# Substitutions in a nanobody against a winged helix protein

The nanobody covered a largely helical surface of a winged helix DNA-binding domain-containing protein from Corynebacterium, spanning a leucine-rich C-terminal helix, the tail after it and a stretch nearer the N-terminus. All structures were computer models, and all outcomes were predictions drawn from them rather than measurements.

Target: MEERETQSSEAVSPVSLDRYLHTVPRTKICATLWAAKAIPDRNEMKFSKLQKLTCLSESSLSKQLNFLESVGYVRRFRDYGSSRSKDVVWVSLTEKGTLKYEEYVDALKQLLQSGCGSS

Starting nanobody, numbered sequentially: QWQLVESGGGLVQAGGSLRLSCTASGFTFSPYMMGWYRQTAGNEREWVAFILIFGYALYADSVKGRFTISRDNAKNTVYLQMNSLKPEDTAVYYCAAILDIDTQEFHWGQGTPVTVSS

Computed backbone of the complex, before any changes:
Amino acid sequence: MEERETQSSEAVSPVSLDRYLHTVPRTKICATLWAAKAIPDRNEMKFSKLQKLTCLSESSLSKQLNFLESVGYVRRFRDYGSSRSKDVVWVSLTEKGTLKYEEYVDALKQLLQSGCGSS
Amino acid sequence: QWQLVESGGGLVQAGGSLRLSCTASGFTFSPYMMGWYRQTAGNEREWVAFILIFGYALYADSVKGRFTISRDNAKNTVYLQMNSLKPEDTAVYYCAAILDIDTQEFHWGQGTPVTVSS
């Protein structure tokens, strides 16, 4: 006899969101990088472009990227220009960051659907 | 008083297009993720499209490639461009502001009906 617990007892939120990503600035950063294909073996995004797209201050973006690097979700590297003001910092998601962002998106979709239908 | 008001619905033949608009009043929606949902009689609302604060969009599989969500924060308006419409797209379409996704606190519009004739 196959007995699966099919009872209607609902967990309010059976899917949880990655807490490293579930802040407005970190979601902004990772969504922006993923959408631009700033992911391994594809592209990178300039720090200045990422700043404009996320509407974060330079210090806030740098702080958020420091954290995302520390958990292995993004990487940065610097190209030195003809002067210090011409240095370019490039940003991309890591392989781990890409997978974690995609999982986060799937969890969002599940919560968006279940939230409108549950009682 | 917070309101979301949808417009742009109506009757269209299969294969046609419609553009829905949703304008917020009484609040600024720029800090919120926004979504479109739809509901047919006797069924629960289903998620259609979702747009992050900075314009990155997600779609339900049933509409991906045919529908486009966009936002204009300066006009406090979110849009749903619906192309290649099918009879199964017939529904009342609702705009939502997602106030808190963890507690699933949403603010809903009144809805705009869309009918796609075969």

The binder's framework met target K109, L112, Q113 and the tail. CDR2 reached from target T27 across to L112, while CDR3 touched target L17, H22 and the C-terminal helix. All substitutions were in the binder.

## Trial 1: Y59E/I101N

Y59 grazed target K109, and I101 in CDR3 rested against target L17, L108, L111 and L112. Predicted affinity was lower than for the starting design, and no reliable pose emerged. Polar asparagine may suit those leucines poorly, though neither substitution was isolated.

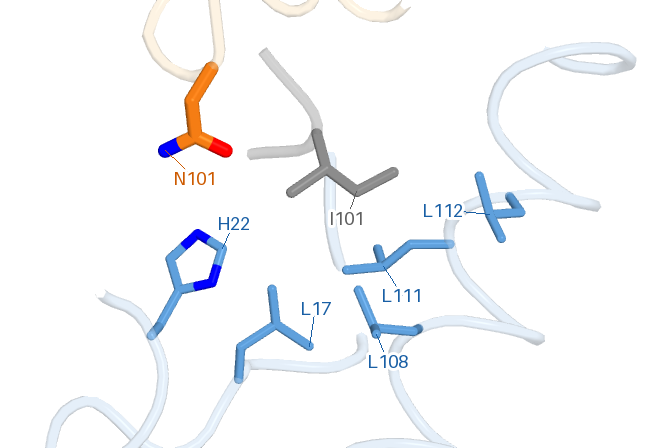
I101N overlaid on the earlier pose (old side chain gray, new orange), with target L17, L108, L111 and L112 in blue. Throughout, dashed lines are the polar contacts of just the one model drawn; some don't hold up in repeat predictions, and the text doesn't count them.

## Trial 2: L58F

L58 in CDR2 touched target V105 and K109. Phenylalanine was predicted to be tolerated, leaving the running best unchanged. The ring kept both partners, while packing gained elsewhere may have offset lost hydrogen bonds to target Q113.

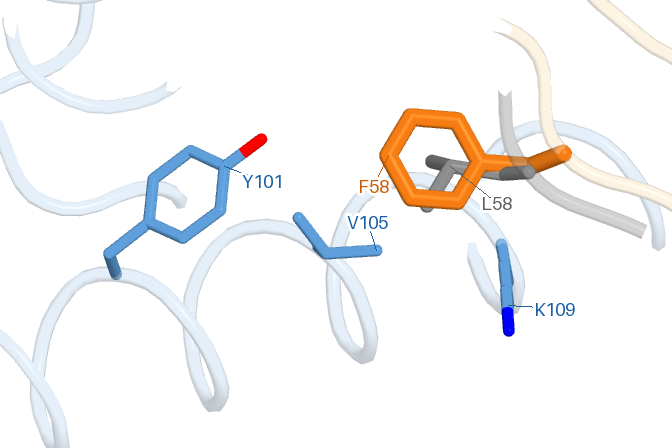
L58F with target Y101, V105 and K109.

## Trial 3: F50P/I101W

F50 in CDR2 lay against target L112, and I101 against the target's leucine cluster. The predicted effect was negative, with the pose uncertain. Proline could have distorted the strand, or tryptophan crowded the leucines.

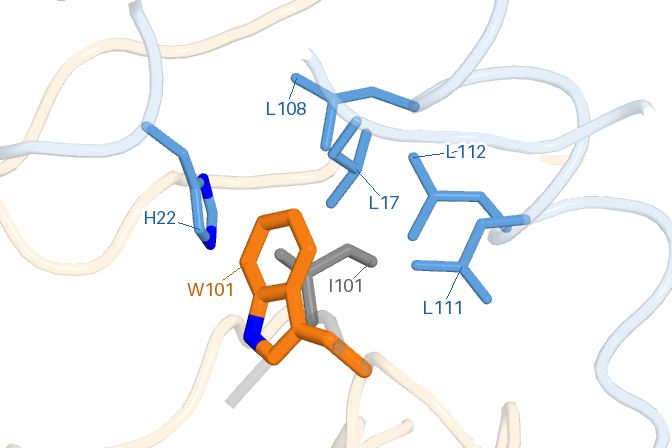
I101W with target L17, L108, L111 and L112.

## Trial 4: Y32F/Y56F

Y32 in CDR1 had no consistent partner, and Y56 in CDR2 touched target A31 and W34. Predicted affinity was higher, making this the running best. The pose shifted: F56 met target A31 and Y101, binder F50 and L58 reached target L108, and F32 remained unengaged. Shedding hydroxyls may have favored nonpolar packing, but the two contributions could not be separated.

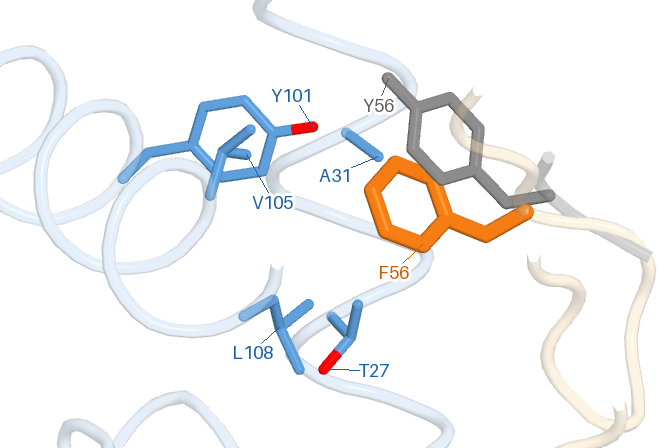
Y56F with target T27, A31 and Y101, the old binder overlaid on the new pose.

## Trial 5: F56P

F56 sat against target A31 and Y101. Proline was predicted to be damaging, and the binder could not be placed reliably. Its constrained backbone may have bent CDR2.

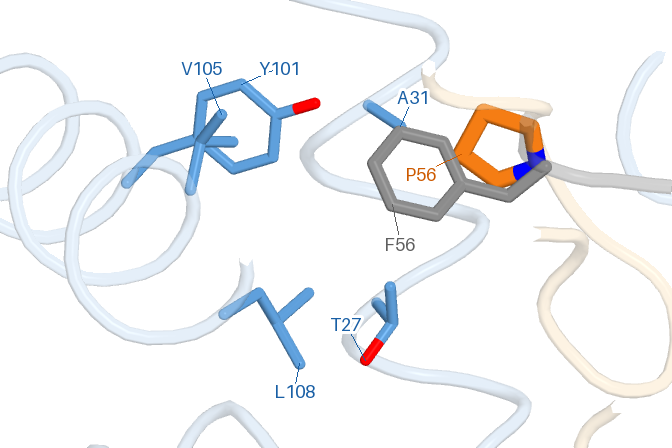
F56P overlaid on the earlier pose, with target A31 and Y101.

## Trial 6: F32Y/M33L

In CDR1, F32 lacked a stable contact and M33 brushed target H22. Predicted affinity was lower. With no trustworthy pose, contacts offered no explanation, though the restored hydroxyl was one possible cause.

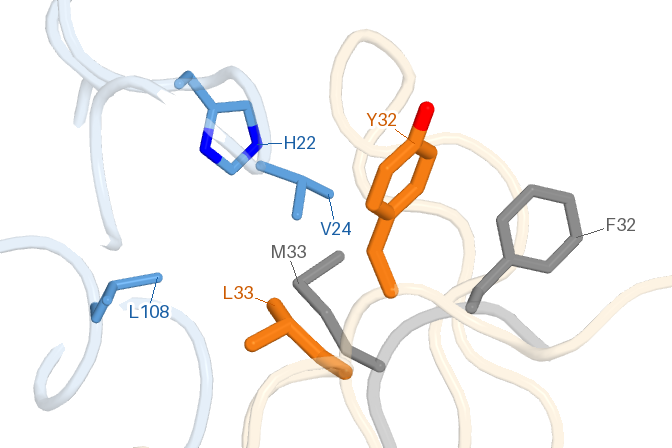
F32Y/M33L with target H22, V24 and L108.

## Trial 7: F54L/L58F

F54 in CDR2 contacted target K28, while L58 touched target V105, L108 and K109. The pair had a negative predicted effect and an unresolved pose. Earlier tolerance of L58F cast suspicion on F54L, but the binder had shifted since then.

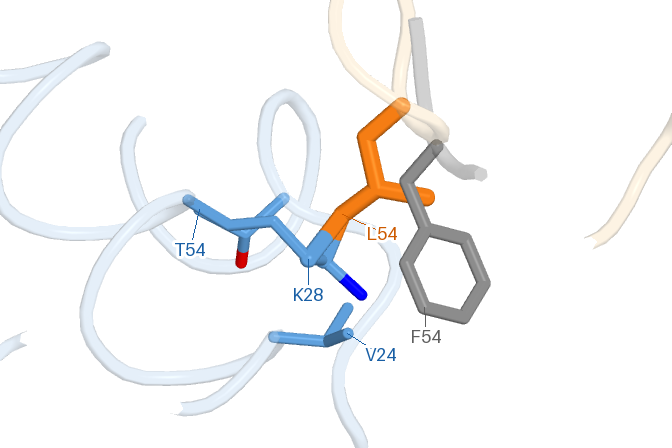
F54L with target V24, K28 and T54.

## Trial 8: M33L/F54D

M33 skimmed target H22, and F54 leaned on target K28. Predicted affinity was far lower, without a dependable pose. Aspartate can pair with lysine, but stripping water from its charge may have cost more; M33L's share was unknown.

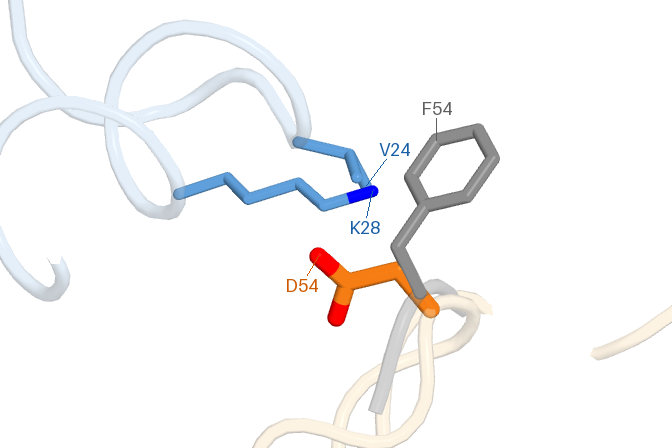
F54D with target V24 and K28.

## Trial 9: F32Y/M33I/F56L

F32 had no regular partner, M33 grazed target H22, and F56 met target A31 and Y101. The combination was predicted to be severely damaging. No clear pose formed; the hydroxyl or beta-branched isoleucine might have disturbed CDR1.

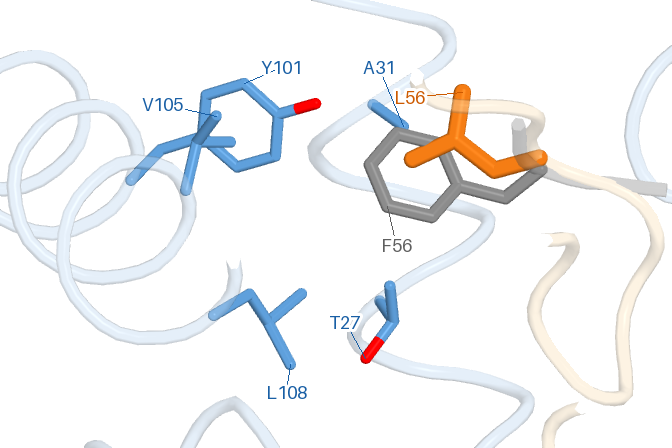
F56L overlaid on the earlier pose, with target A31 and Y101.

## Trial 10: F54S/F56L/A57E

In CDR2, F54 touched target K28, F56 touched target A31 and Y101, and A57 made no lasting contact. The predicted effect was positive, and all three were carried forward. S54 met target T27 and K28, L56 brushed target T27, Y101 and V105, and E57 stayed unengaged. Binder M33 and Y37 gained packing against target L112. Less bulk at 54 and 56 together may have improved the seating.

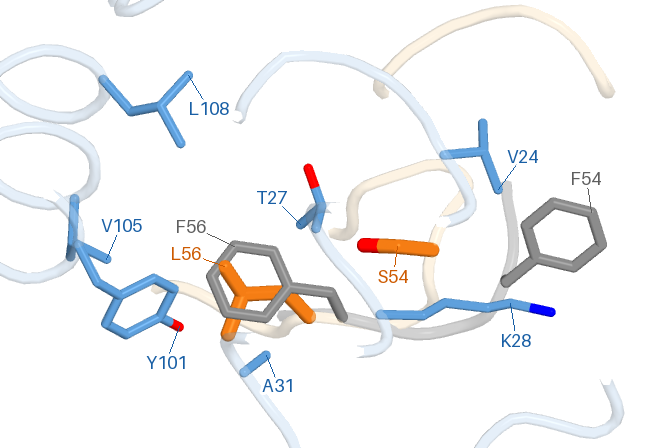
F54S/F56L with target T27, K28, Y101 and V105.

## Trial 11: S54T/E57T

S54 lay against target T27 and K28, while E57 had no steady partner. Predicted affinity was much lower. T54 added target V24, T57 stayed free, and binder I101 gained target L112 as M33 lost it. These modest changes did not explain the drop.

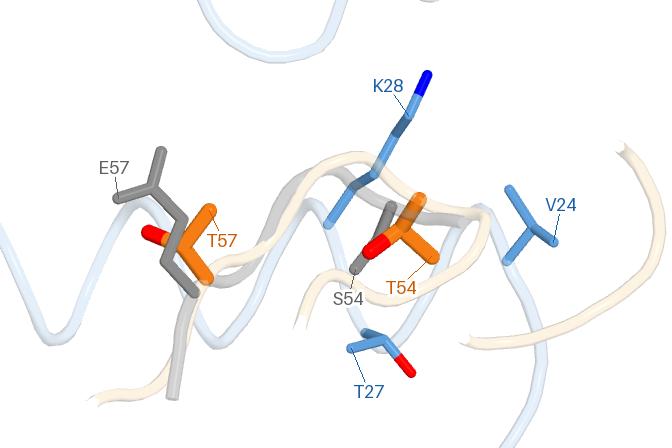
S54T/E57T with target V24, T27 and K28.

## Trial 12: I53W

I53 in CDR2 rested on target V24. The predicted effect was strongly negative. Tryptophan also reached target H22, but binder S54 lost target T27, M33 lost target L112, and R45 lost its backbone hydrogen bond to target Q113. The large ring probably disturbed the wider fit.

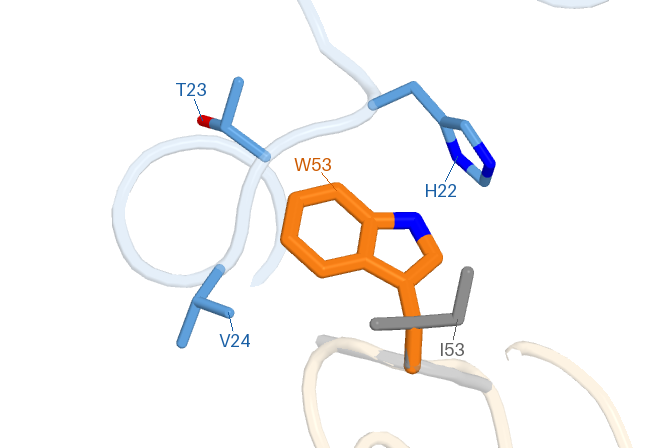
I53W with target H22, T23 and V24, the old binder overlaid on the new pose.

## Trial 13: I53D

The same isoleucine, against target V24, became aspartate. Predicted affinity was about the same, and the running best stood. D53 only grazed that valine, while binder L56 settled on target T27, suggesting that position 53 did not need to be hydrophobic.

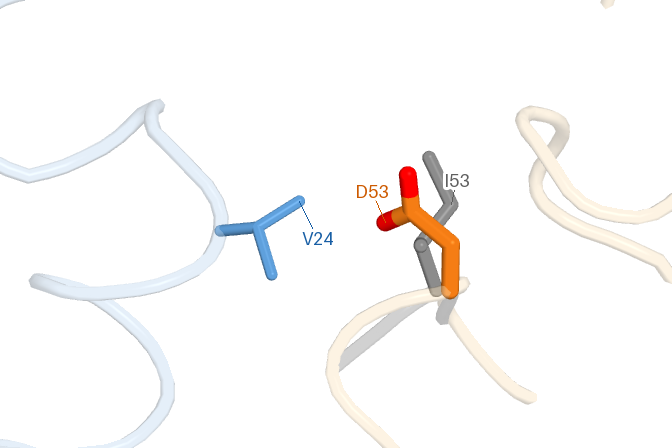
I53D with target V24.

## Trial 14: M33L

M33 by now contacted target L108 and L112. Leucine was predicted to be advantageous and joined the running best. L33 only brushed target L111 and L112, but binder F32 reached target L108. Binder Y37 gained packing against target G115, and R45 a hydrogen bond to its backbone, as some contacts with target L112 and Q113 disappeared. The shorter side chain apparently helped by letting other residues resettle.

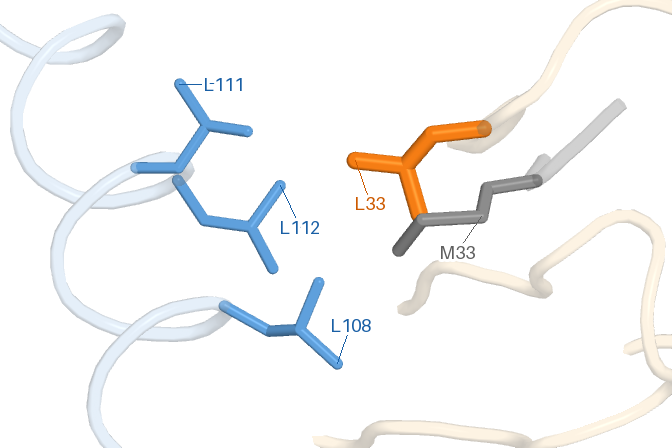
M33L with target L108, L111 and L112.

## Trial 15: L56S

L56 rested against target T27. With serine, predicted affinity was far lower. S56 made only glancing contact with target A31, and was probably too small and polar to cover this patch.

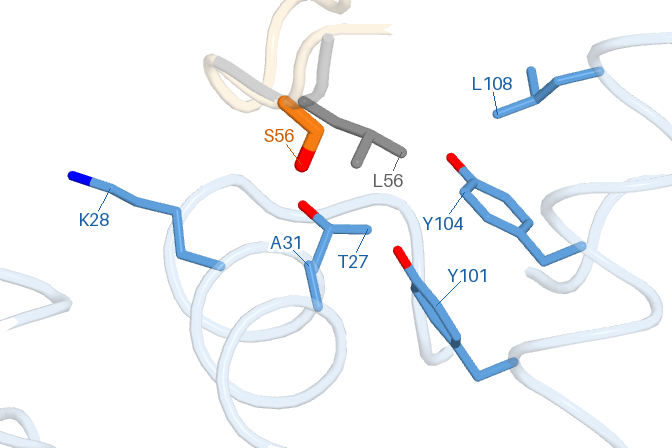
L56S with target T27, A31 and Y101.

## Trial 16: L52R

L52 in CDR2 nestled against target Y104 and L108. Arginine was predicted to be highly damaging and gave no credible pose. A long, charged side chain likely fitted badly against these hydrophobic residues.

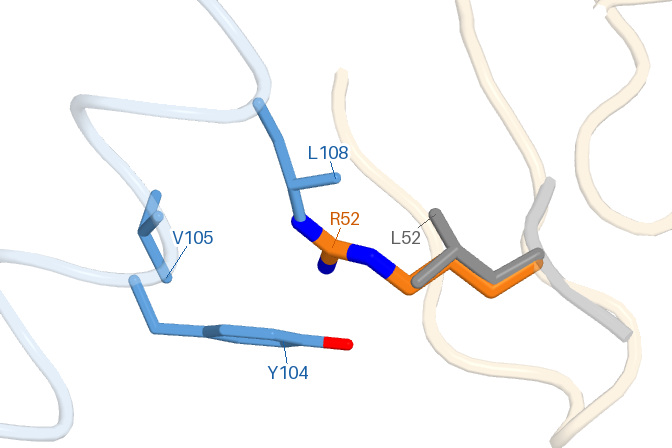
L52R overlaid on the earlier pose, with target Y104, V105 and L108.

## Trial 17: I53S/S54Y/L56F

I53 skimmed target V24, S54 touched target V24 and T27, and L56 shared that threonine. Predicted affinity was much lower. In a shifted pose, S53 and Y54 made only light contacts, while F56 met target T27 and A31. The contacts gained with M33L vanished, perhaps because two added rings displaced the binder.

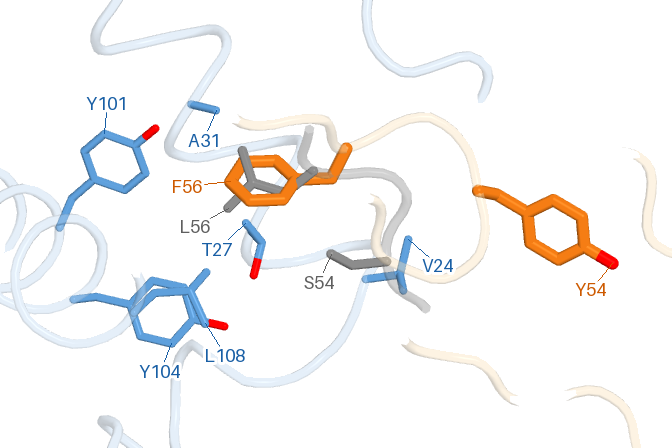
S54Y/L56F with target V24, T27 and A31.

## Trial 18: I53L/L58W/I98Y

I53 grazed target V24, L58 touched target L108, and I98 in CDR3 touched target L111. Together they had a strongly negative predicted effect. The pose moved, putting L53 on target V24, W58 on target V105 and Y98 on target L17. Binder Y37 lost its hydrogen bond to the backbone of target L112. The larger aromatics may have been too bulky beside the helix.

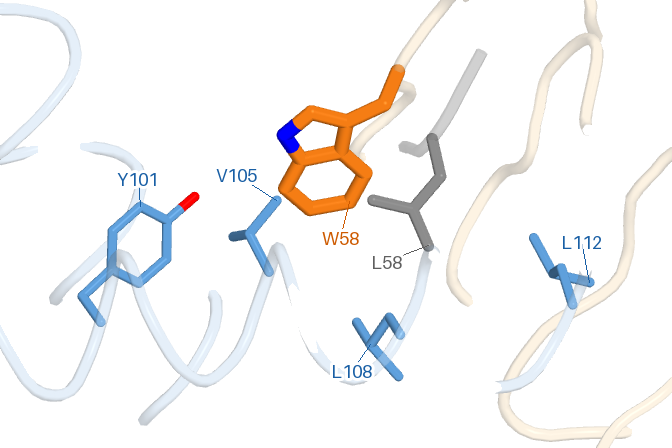
L58W with target V105, L108 and L112.

## Trial 19: I53D/L99E

I53 lightly touched target V24, and L99 in CDR3 had no persistent contact. Predicted affinity was higher, and both were kept. D53 lay against target V24, E99 remained unengaged, and binder R45 gained target G117. I53D alone had been neutral before M33L, so L99E or the combination may have helped, though contacts explained little.

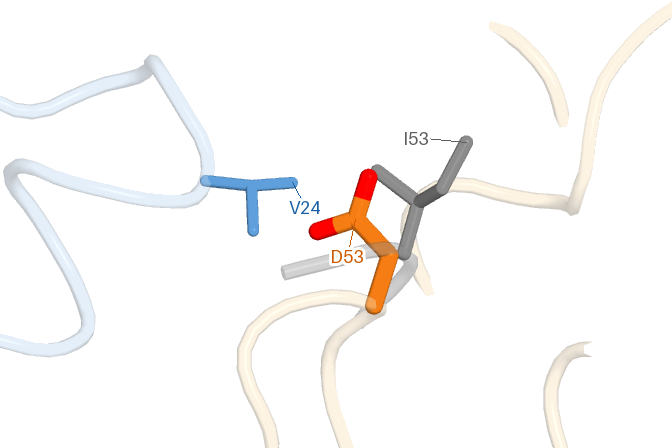
I53D beside target V24.

## The overall best design

Trial 19 gave the overall best, Y32F/M33L/I53D/F54S/Y56L/A57E/L99E, with a confidently modelled interface and far higher predicted affinity than the start.

Final sequence: QWQLVESGGGLVQAGGSLRLSCTASGFTFSPFLMGWYRQTAGNEREWVAFILDSGLELYADSVKGRFTISRDNAKNTVYLQMNSLKPEDTAVYYCAAIEDIDTQEFHWGQGTPVTVSS

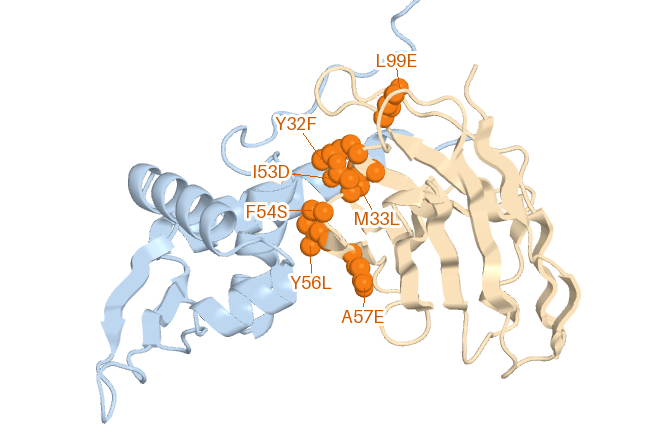
The final complex, with the target pale blue, the binder pale orange and substituted side chains as orange spheres.

## What this target wants from a binder

The predictions favored hydrophobic cover for target L17, L108, L111 and L112, supplied by binder aromatics F32, W47, F50 and F106 and aliphatics L52, L58, I98 and I101, with leucine preferred to methionine at 33. Polar contacts, never varied, bordered this patch: binder Y37, Q39 and R45 hydrogen-bonded to the target's C-terminal end, Q104 bonded to the backbone of target V15, and D102 formed a salt bridge with target R19.

Beside target V24 and T27, the predictions favored a small serine at binder position 54 paired with leucine at 56. Acidic residues were accommodated at binder positions 53, 57 and 99.

In the binder, they argued against arginine at 52, tryptophan at 53, and proline or serine at 56. Less certainly, since these came in combinations, they disfavored tyrosine at 32, very bulky replacements at 58, 98 and 101, and asparagine at 101.